Minibinder variants against a MAE-28990/MAE-18760-like HEPN domain-containing protein

The target is a MAE-28990/MAE-18760-like HEPN domain-containing protein from Gammaproteobacteria.

Target sequence: MQIILDDLTEKKEELDGYLDLIDYLDSTTLLLNDKNDLFQVNSSLVKTVKGTVYLILYNLIESTMREAILVIHEKITSKNIKFDNLRAELKHKVLLRAKNDKIDMKKMIDNMSGNIATTLHKVSLNSKKLFSGNIDSEEIKKVGKIYGFSCETNYPKTKHGTDLTTVMRHRNDLAHGNKTFSSVGAEKSAIALRQLSNEVVAYIFEISDNIEDCIDNSSYLE

Starting binder sequence: MRELMEELRREFEAFVRRRGGNPSRDEVLDVLGAFLDRANAALVDLMEAIDRSADDGDEDENERRRERNEREWFEIMMLLAEYAKRF

Predicted starting complex, target first:
């Protein structure tokens, strides 16, 4: 988990640098490069740069959450945890995944009854579908119920992750070409965008800490 | 799915009686594998029925029906696992 928290800190620093650039451009009309070329900073450009923040934020959300959940999977497989010892919600996920992956039914039943959970876990937990869809606070809550980590956070700082829905919607609109970067970037001031970014990052840090507690307390077990 | 679970329970008990209370593990796994195939097929049928009615129905009620079907399917899986442990 420490490697993941260190990576999240680095992503936060990169994000802060990008938000600092936005603040600078928002108060700037002209830039001069080393060749003495003038570059005009107009509102459409600033809006386009602001729209990109949602992609940076969504990448931060998805990569951090995915990597943290994979640590739980690594603990299960490396410690040879038996299927019977998994918490009920995680047993359910493992069985549904095994059904969807068309694991041999006789082998599946045999694996559920003995000291062979490692094979079943490897197949069922080595899935590209850690999340059922795009990631927002509701999806993180569903995953938390499955794996046994808390989704409680310090509301004043995080707003219970409600900003993640906004980030997800804008990321989807940009990725699918439904809206221009400038139209998305026009929605919030530079100050409002920094506040939203701080709330998102605080939420992801607190969820990551809750996942670390889950790992340390073996809360993914019965 | 609850009705299927009770049917599978009765069928397993009958199978065990026909083997004098001591079926081989291979026989047990073959029977339970067939039960698992039936449970999976029943779940697919029920989910498809919900999907066919989704445009006309209450989406909250349809989601509760999906959740109930998955929970009952899981209960069947745990029953099959319990039977597999006995033999």
């Amino acid at each position: 988990m420490q490697i993941i928290l260190d990576d999240l800190t680095e992503k936060k620093e990169e994000l802060d640098g990008y938000l600092d650039l936005i603040d600078y451009l928002d108060s700037t009309t002209l830039l001069l490069n080393d060749k003495n070329d003038l570059f005009q900073v107009n509102s459409s450009l600033v809006k386009t740069v602001k729209g990109t923040v949602y992609l940076i934020l969504y990448n931060l959300i998805e990569s951090t959450m995915r990597e943290a959940i994979l640590v739980i999977h690594e603990k299960i497989t490396s410690k040879n945890i038996k299927f019977d010892n998994l918490r009920a919600e995680l047993k359910h996920k493992v069985l549904l995944r095994a059904k969807n992956d068309k694991i041999d039914m006789k082998k599946m039943i045999d694996n559920m009854s003995g000291n062979i959970a490692t094979t079943l876990h490897k197949v069922s937990l080595n899935s590209k579908k850690l999340f059922s869809g795009n990631i927002d606070s509701e999806e993180i809550k569903k995953v938390g119920k499955i794996y046994g980590f808390s989704c409680e956070t310090n509301y004043p700082k995080t707003k219970h992750g409600t900003d993640l829905t906004t980030v997800m919607r804008h990321r989807n609109d940009l990725a699918h070409g439904n809206k221009t970067f400038s139209s998305v970037g026009a929605e919030k001031s530079a100050i409002a965008l920094r506040q939203l970014s701080n709330e998102v990052v605080a939420y992801i840090f607190e969820i990551s800490d809750n996942i670390e507690d889950c790992i340390d307390n073996s809360s993914y077990l019965e | 799915m609850r009705e299927l679970m009770e049917e599978l329970r009765r069928e397993f008990e009958a199978f065990v009686r026909r083997r004098g209370g001591n079926p081989s593990r291979d026989e047990v796994l073959d029977v339970l594998g067939a039960f698992l195939d039936r449970a999976n097929a029943a779940l697919v049928d029920l989910m498809e029925a919900i999907d066919r009615s989704a445009d006309d129905g209450d989406e909250d009620e349809n989601e509760r029906r999906r959740e109930r079907n998955e929970r009952e399917w899981f209960e069947i899986m745990m029953l099959l696992a319990e039977y597999a442990k006995r033999f």

All structures and binding effects below are model predictions, and experiments might show something different.

1. L29H/D37L has lower predicted affinity than the starting design, which remains the current lead. Both positions lie on binder helix 2, where Leu29 rests against target Asp110 and Asp37 only grazes target Met105. The candidate cannot be placed reliably on the target, so its new contacts are unknown. A polar histidine may fit less well than leucine, but either mutation could be responsible.

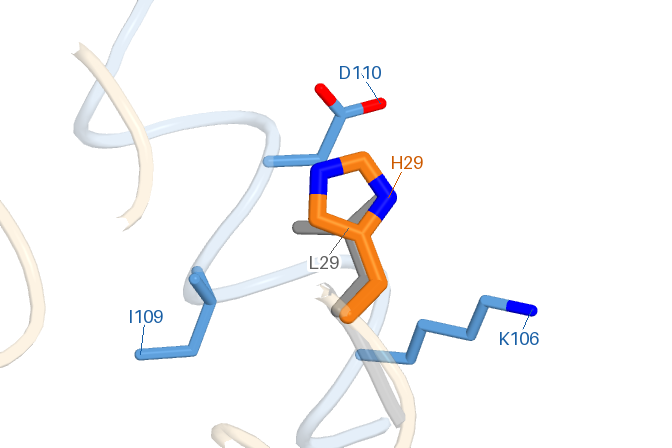
L29H overlaid on the earlier design's pose near target Lys106, Ile109 and Asp110, with the old side chain gray, the new one orange and target residues blue. Dashes in these pictures mark polar contacts in a single prediction; the text counts only contacts that most of the models share.

2. L29K/K85F lowers predicted affinity. In the current lead, Lys85 on helix 3 forms a salt bridge with target Asp84 and lies against target Ser113. Phenylalanine has no charge to sustain that bridge. A lysine replacing binder Leu29 could in principle pair with target Asp110, but no dependable binding mode emerges to show any such compensation.

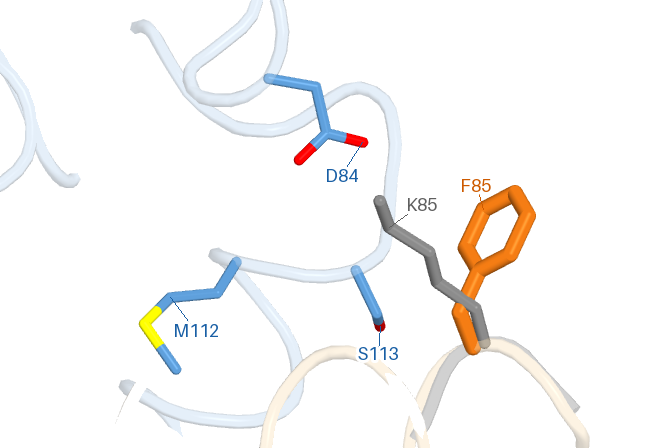
K85F laid onto the earlier design's pose, beside target Asp84, Met112 and Ser113.

3. With R25N/K85N, predicted affinity is lower. Arg25 on binder helix 2 makes a salt bridge to target Asp110 and a hydrogen bond to target Ser113, while binder Lys85 pairs with target Asp84. Short, neutral asparagines can keep neither bridge. Losing both charge pairs is a plausible cause, although the candidate's own placement is uncertain.

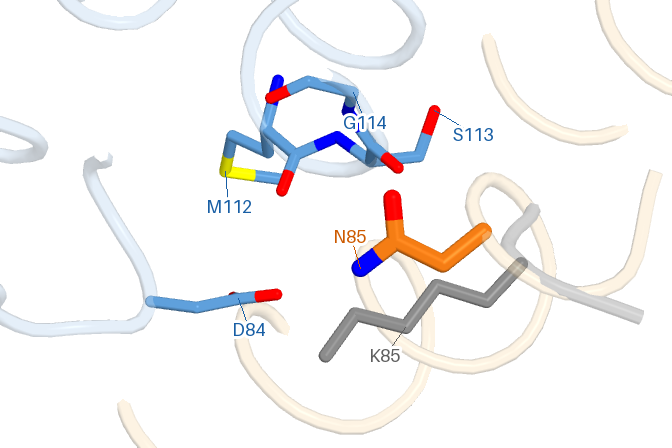
K85N superimposed on the earlier design's pose, with target Asp84, Met112, Ser113 and Gly114.

4. R25K/L29P gives lower predicted affinity than the current lead. Both original residues contact target Asp110, and the new complex is too uncertain to interpret. Lysine keeps the charge of binder Arg25 but offers fewer hydrogen-bond donors. Proline lacks the backbone NH that a helix relies on, so it may distort helix 2 as well as remove the leucine's packing.

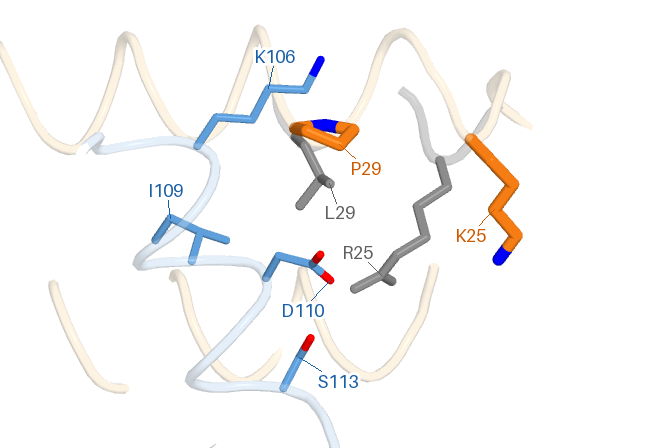
R25K/L29P on the earlier design's pose, near target Lys106, Ile109, Asp110 and Ser113.

5. For E70K/W73D, predicted affinity drops. On binder helix 3, Glu70 only brushes target His92, whereas Trp73 spreads across target His92, Leu95, Leu96 and Lys99. The candidate has no well-defined position on the target. The likelier culprit is W73D, since a small, charged aspartate is a poor substitute for a broad ring covering two leucines.

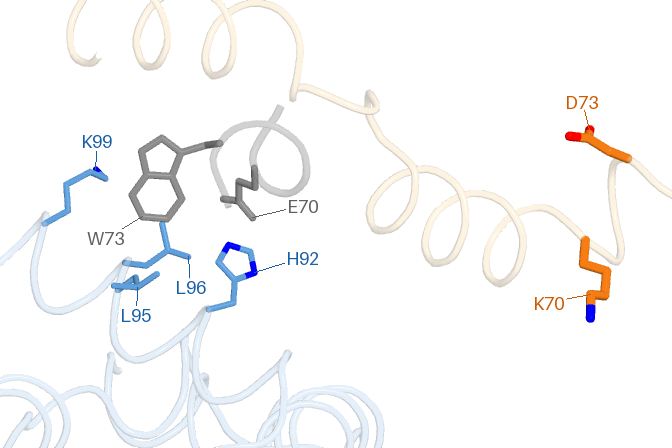
E70K/W73D overlaid on the earlier design's pose, with target His92, Leu95, Leu96 and Lys99.

6. W73F/F74Y comes out lower in predicted affinity. Binder Phe74 sits next to Trp73 and packs against target Lys91, His92 and Leu95. Both replacements are aromatic, yet the candidate no longer docks convincingly. Phenylalanine covers less surface than tryptophan and tyrosine adds a hydroxyl, but this pair alone cannot show which difference matters.

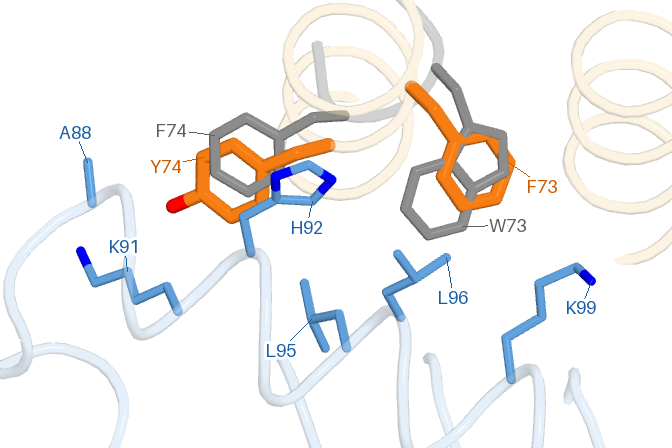
W73F/F74Y beside target Ala88, Lys91, His92, Leu95, Leu96 and Lys99.

7. D37W/F74Q reduces predicted affinity. A bulky ring replaces binder Asp37 at its marginal contact with target Met105, and a flexible, polar amide replaces the Phe74 ring that meets target Lys91, His92 and Leu95. With no trustworthy structure of the complex, lost packing at position 74 and crowding at position 37 both remain possible.

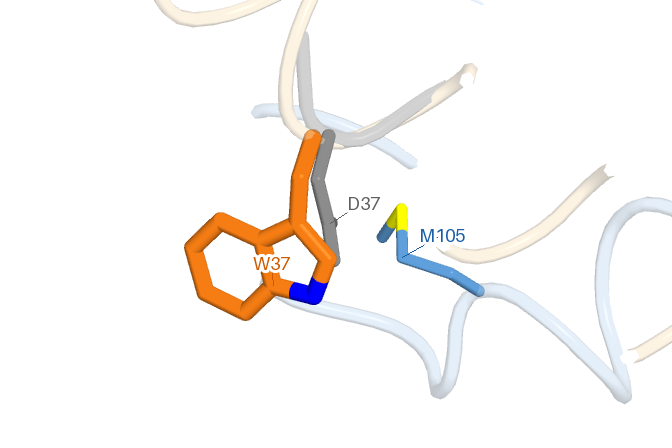
D37W laid onto the earlier design's pose, next to target Met105.

8. D37N/F74Y leaves predicted affinity about the same, and the starting design is retained. Binder Asn37 grazes target Met105 as the aspartate does, and Tyr74 keeps the packing against target Lys91, His92 and Leu95. The extra hydroxyl appears to be tolerated, which suggests that W73F is the main liability in candidate 6.

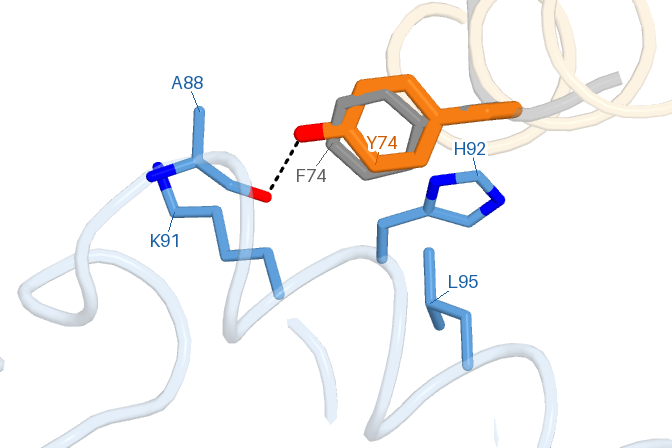
F74Y with target Ala88, Lys91, His92 and Leu95.

9. V44D/A81G has much higher predicted affinity and becomes the current lead. Val44 on binder helix 2 makes no lasting contact with the target, whereas Asp44 forms a salt bridge with target Lys99, which also lies against binder Asn40 and Trp73. On helix 3, removing the Ala81 methyl group reduces its packing against target Met112 to a light touch. The new charge pair is the more obvious explanation, but glycine might also let neighbouring residues settle better, and the two effects are not separated. Both mutations are carried forward.

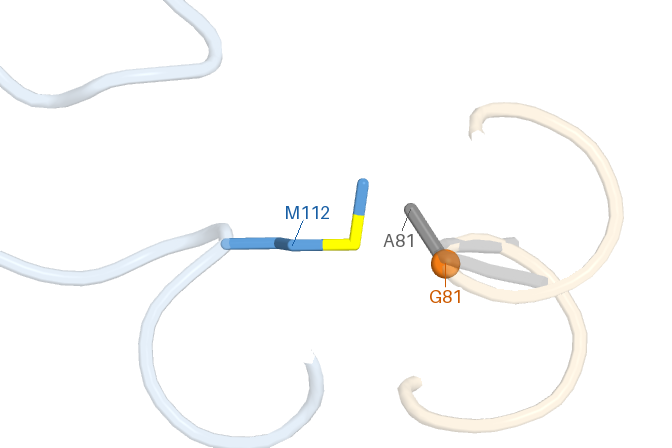
A81G next to target Met112.

10. With E70Q/F74W, predicted affinity falls far below that of the current lead. Binder Glu70 makes only glancing contact with target His92 and Leu96, while Phe74 is seated against target Lys91, His92 and Leu95. No reliable arrangement is found for the candidate. Tryptophan may be too wide for a site that accepts phenylalanine and tyrosine, though the lost charge at position 70 could contribute.

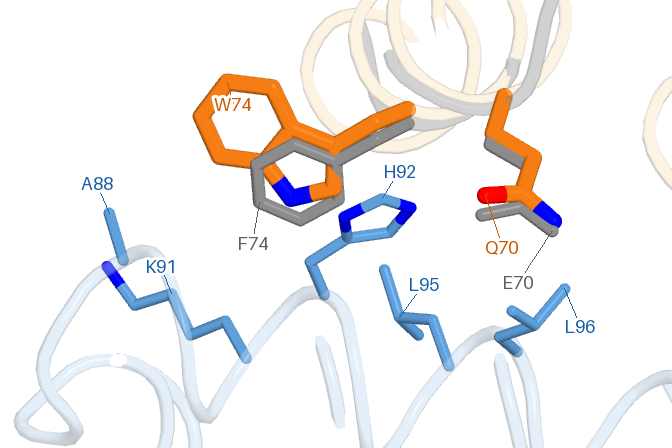
E70Q/F74W near target Ala88, Lys91, His92, Leu95 and Leu96.

11. F74L/M78E lowers predicted affinity sharply. Binder Leu74 still meets target His92 and Leu95 but loses target Lys91. One turn along helix 3, Met78 packs against target Phe83 in the current lead, whereas Glu78 finds no stable partner. Binder Glu70 gains packing against target Leu96, which apparently does not make up for the loss of nonpolar contact at two neighbouring sites.

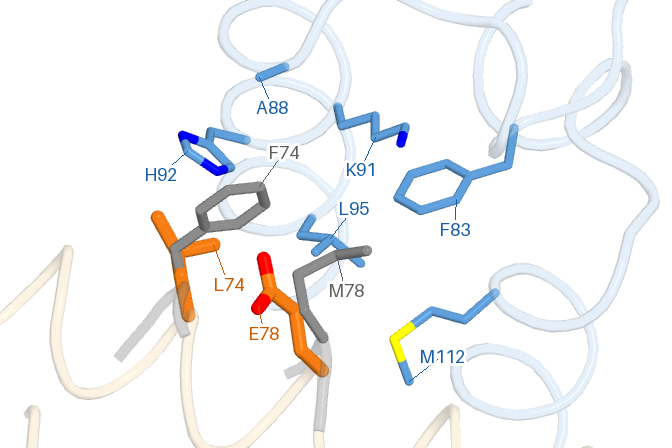
F74L/M78E with target Phe83, Ala88, Lys91, His92, Leu95 and Met112.

12. Predicted affinity for D30W/D44E is lower. Two salt bridges from binder helix 2 disappear, that of Asp30 with target Lys106 and that of Asp44 with target Lys99, and neither replacement holds a steady contact. Glutamate keeps the negative charge yet loses the bridge, so side-chain length seems to matter at position 44. How the penalty divides between the mutations is unknown.

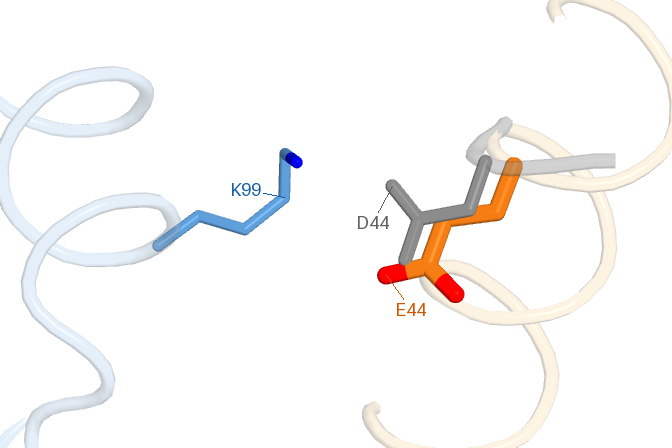
D44E beside target Lys99.

13. F74L/I76V yields much lower predicted affinity. Binder Leu74 now contacts only target His92, giving up target Lys91 and Leu95. Position 76 on helix 3 does not engage the target as either isoleucine or valine, although an indirect effect is possible. Together with candidate 11, this suggests that leucine cannot span the surface that a flat aromatic ring covers.

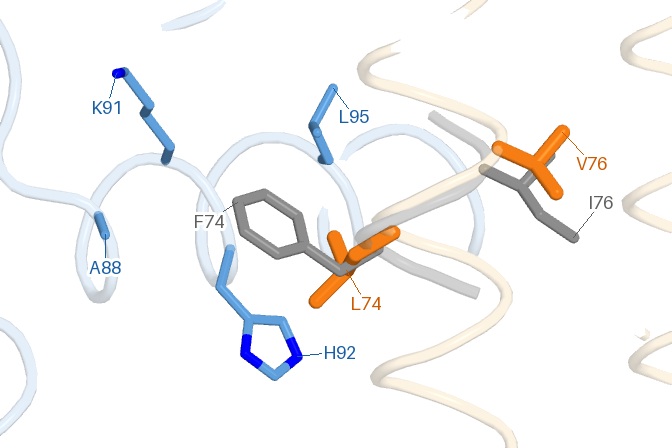
F74L/I76V with target Ala88, Lys91, His92 and Leu95.

14. R9L/F15W raises predicted affinity, and both mutations join V44D/A81G in the current lead. The two positions are on binder helix 1 and have no persistent target contact before or after. The gains appear elsewhere: binder Asp26 forms a salt bridge with target Lys106, binder Asp30 packs against that same lysine, and binder Met78 reaches target Lys91. Helix 1 may influence how the other two helices sit, but direct contacts do not explain the result.

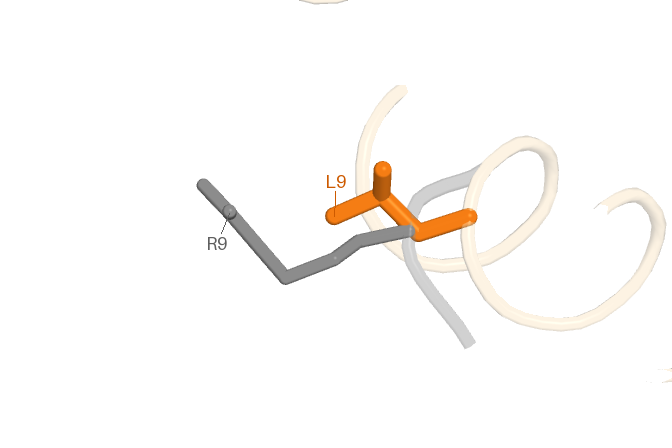
R9L on the binder, with no target residue close enough to be drawn.

15. L9R/E70S makes little difference to predicted affinity and is not adopted. The restored binder Arg9 stays out of the interface. Ser70 replaces the glutamate's faint contacts with hydrogen bonds to target His92, including through the backbone. Binder Leu80 gains packing against target Ile109, while the bridge from binder Asp26 to target Lys106 is lost, so gains and losses may roughly cancel.

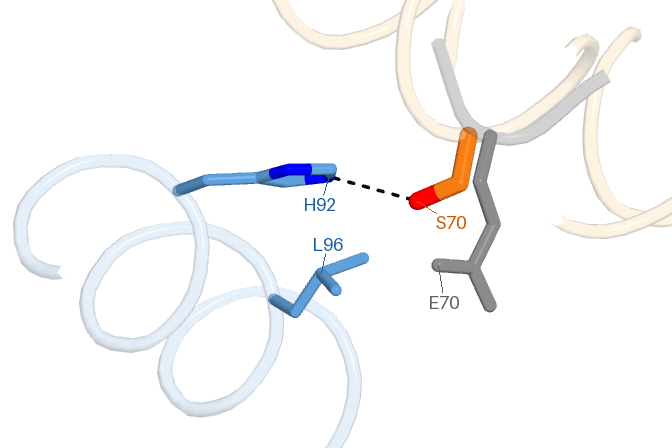
E70S near target His92 and Leu96.

16. L32Y/K85I is far lower in predicted affinity. Leu32 on binder helix 2 packs against target Ile109, which the larger tyrosine only skims. Binder Ile85 keeps contact with target Ser113 but cannot form the salt bridge to target Asp84, and binder Met78 loses target Lys91. An unfavorable approach between binder Glu82 and target Asp84 also disappears, but that relief seems small beside the lost packing and charge pairing.

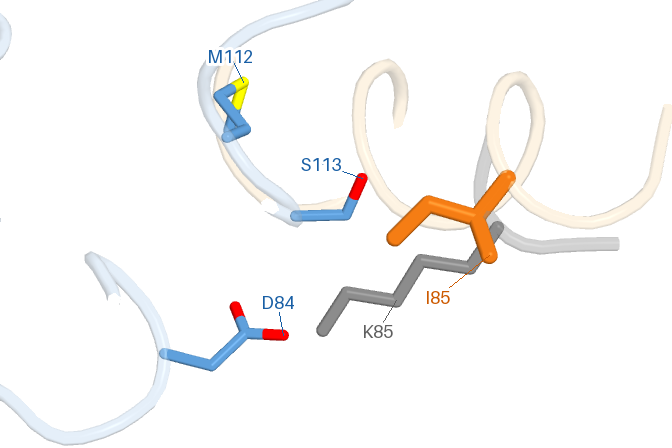
K85I with target Asp84, Met112 and Ser113.

17. L32D/G33V brings a large drop in predicted affinity. Binder Asp32 loses the leucine's nonpolar contact with target Ile109. Next to it, Gly33 lightly touches target Met105, Lys106 and Ile109, whereas Val33 presses against Lys106. That lysine loses its bridge to binder Asp26 and its packing with binder Leu29 and Asp30. The branched valine may displace it, adding to the cost of putting a charge at position 32.

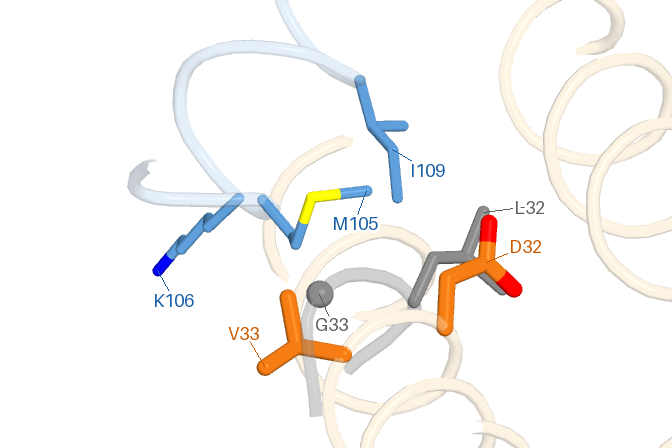
L32D/G33V beside target Met105, Lys106 and Ile109.

18. With W15F/E70S, predicted affinity is essentially unchanged, and the current lead stands. Binder position 15 stays clear of the target with either ring, and Ser70 again hydrogen-bonds to target His92 without a net gain. Each helix 1 mutation can thus be reversed at little cost alongside E70S. Because the serine might be compensating, neither can be given sole credit for candidate 14.

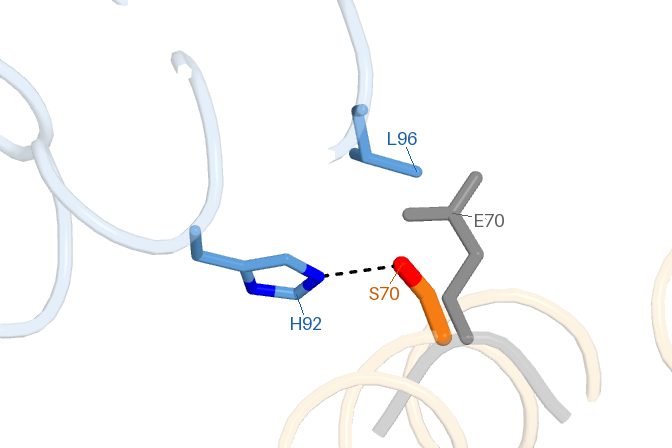
E70S with target His92 and Leu96.

The best design overall is candidate 14, which carries R9L/F15W/V44D/A81G. Its predicted affinity is much higher than that of the starting design, and its interface is modelled with confidence.

Final binder sequence: MRELMEELLREFEAWVRRRGGNPSRDEVLDVLGAFLDRANAALDDLMEAIDRSADDGDEDENERRRERNEREWFEIMMLLGEYAKRF

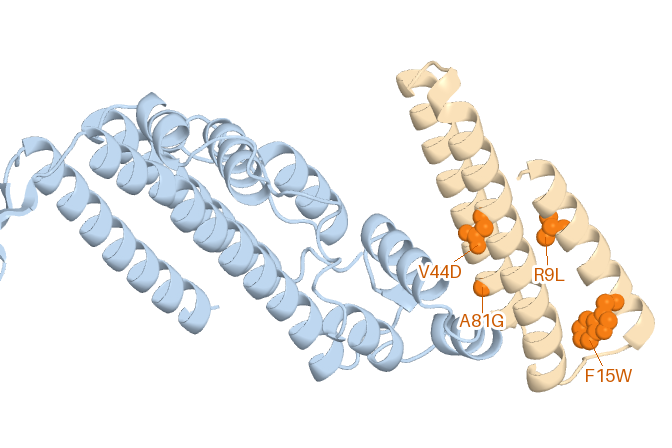
The whole final complex, with the target pale blue, the binder pale orange and side chains that differ from the start shown as orange spheres.

Against this target, the predictions favor a binder whose helices 2 and 3 combine closely fitted nonpolar side chains with complementary charges. On helix 3, they favor tryptophan at 73 over target Leu95, Leu96 and Lys99, and phenylalanine or tyrosine at 74 against target Lys91, His92 and Leu95. Binder Met77 also covers target Leu95, and Met78 extends the patch to target Phe83 and Lys91. On helix 2, Leu29, Leu32 and Leu36 gather around target Ile109, with glycine at 33 leaving room beside target Lys106.

The favored charges are aspartate at binder position 44 for target Lys99, aspartates at 26 and 30 for target Lys106, arginine at 25 for target Asp110, and lysine at 85 for target Asp84. The largest predicted gain comes from Asp44 together with Gly81, and helix 1 can apparently help without touching the target.

Since all the mutations come in pairs, the changes to avoid are inferences. The predictions argue against a smaller side chain at binder position 73, leucine, glutamine or tryptophan at 74, and acidic residues at the nonpolar positions 32, 73 and 78. They also disfavor added bulk at 32 or 33, proline within helix 2, lengthening Asp44 to glutamate, and removing the charges that form the salt bridges.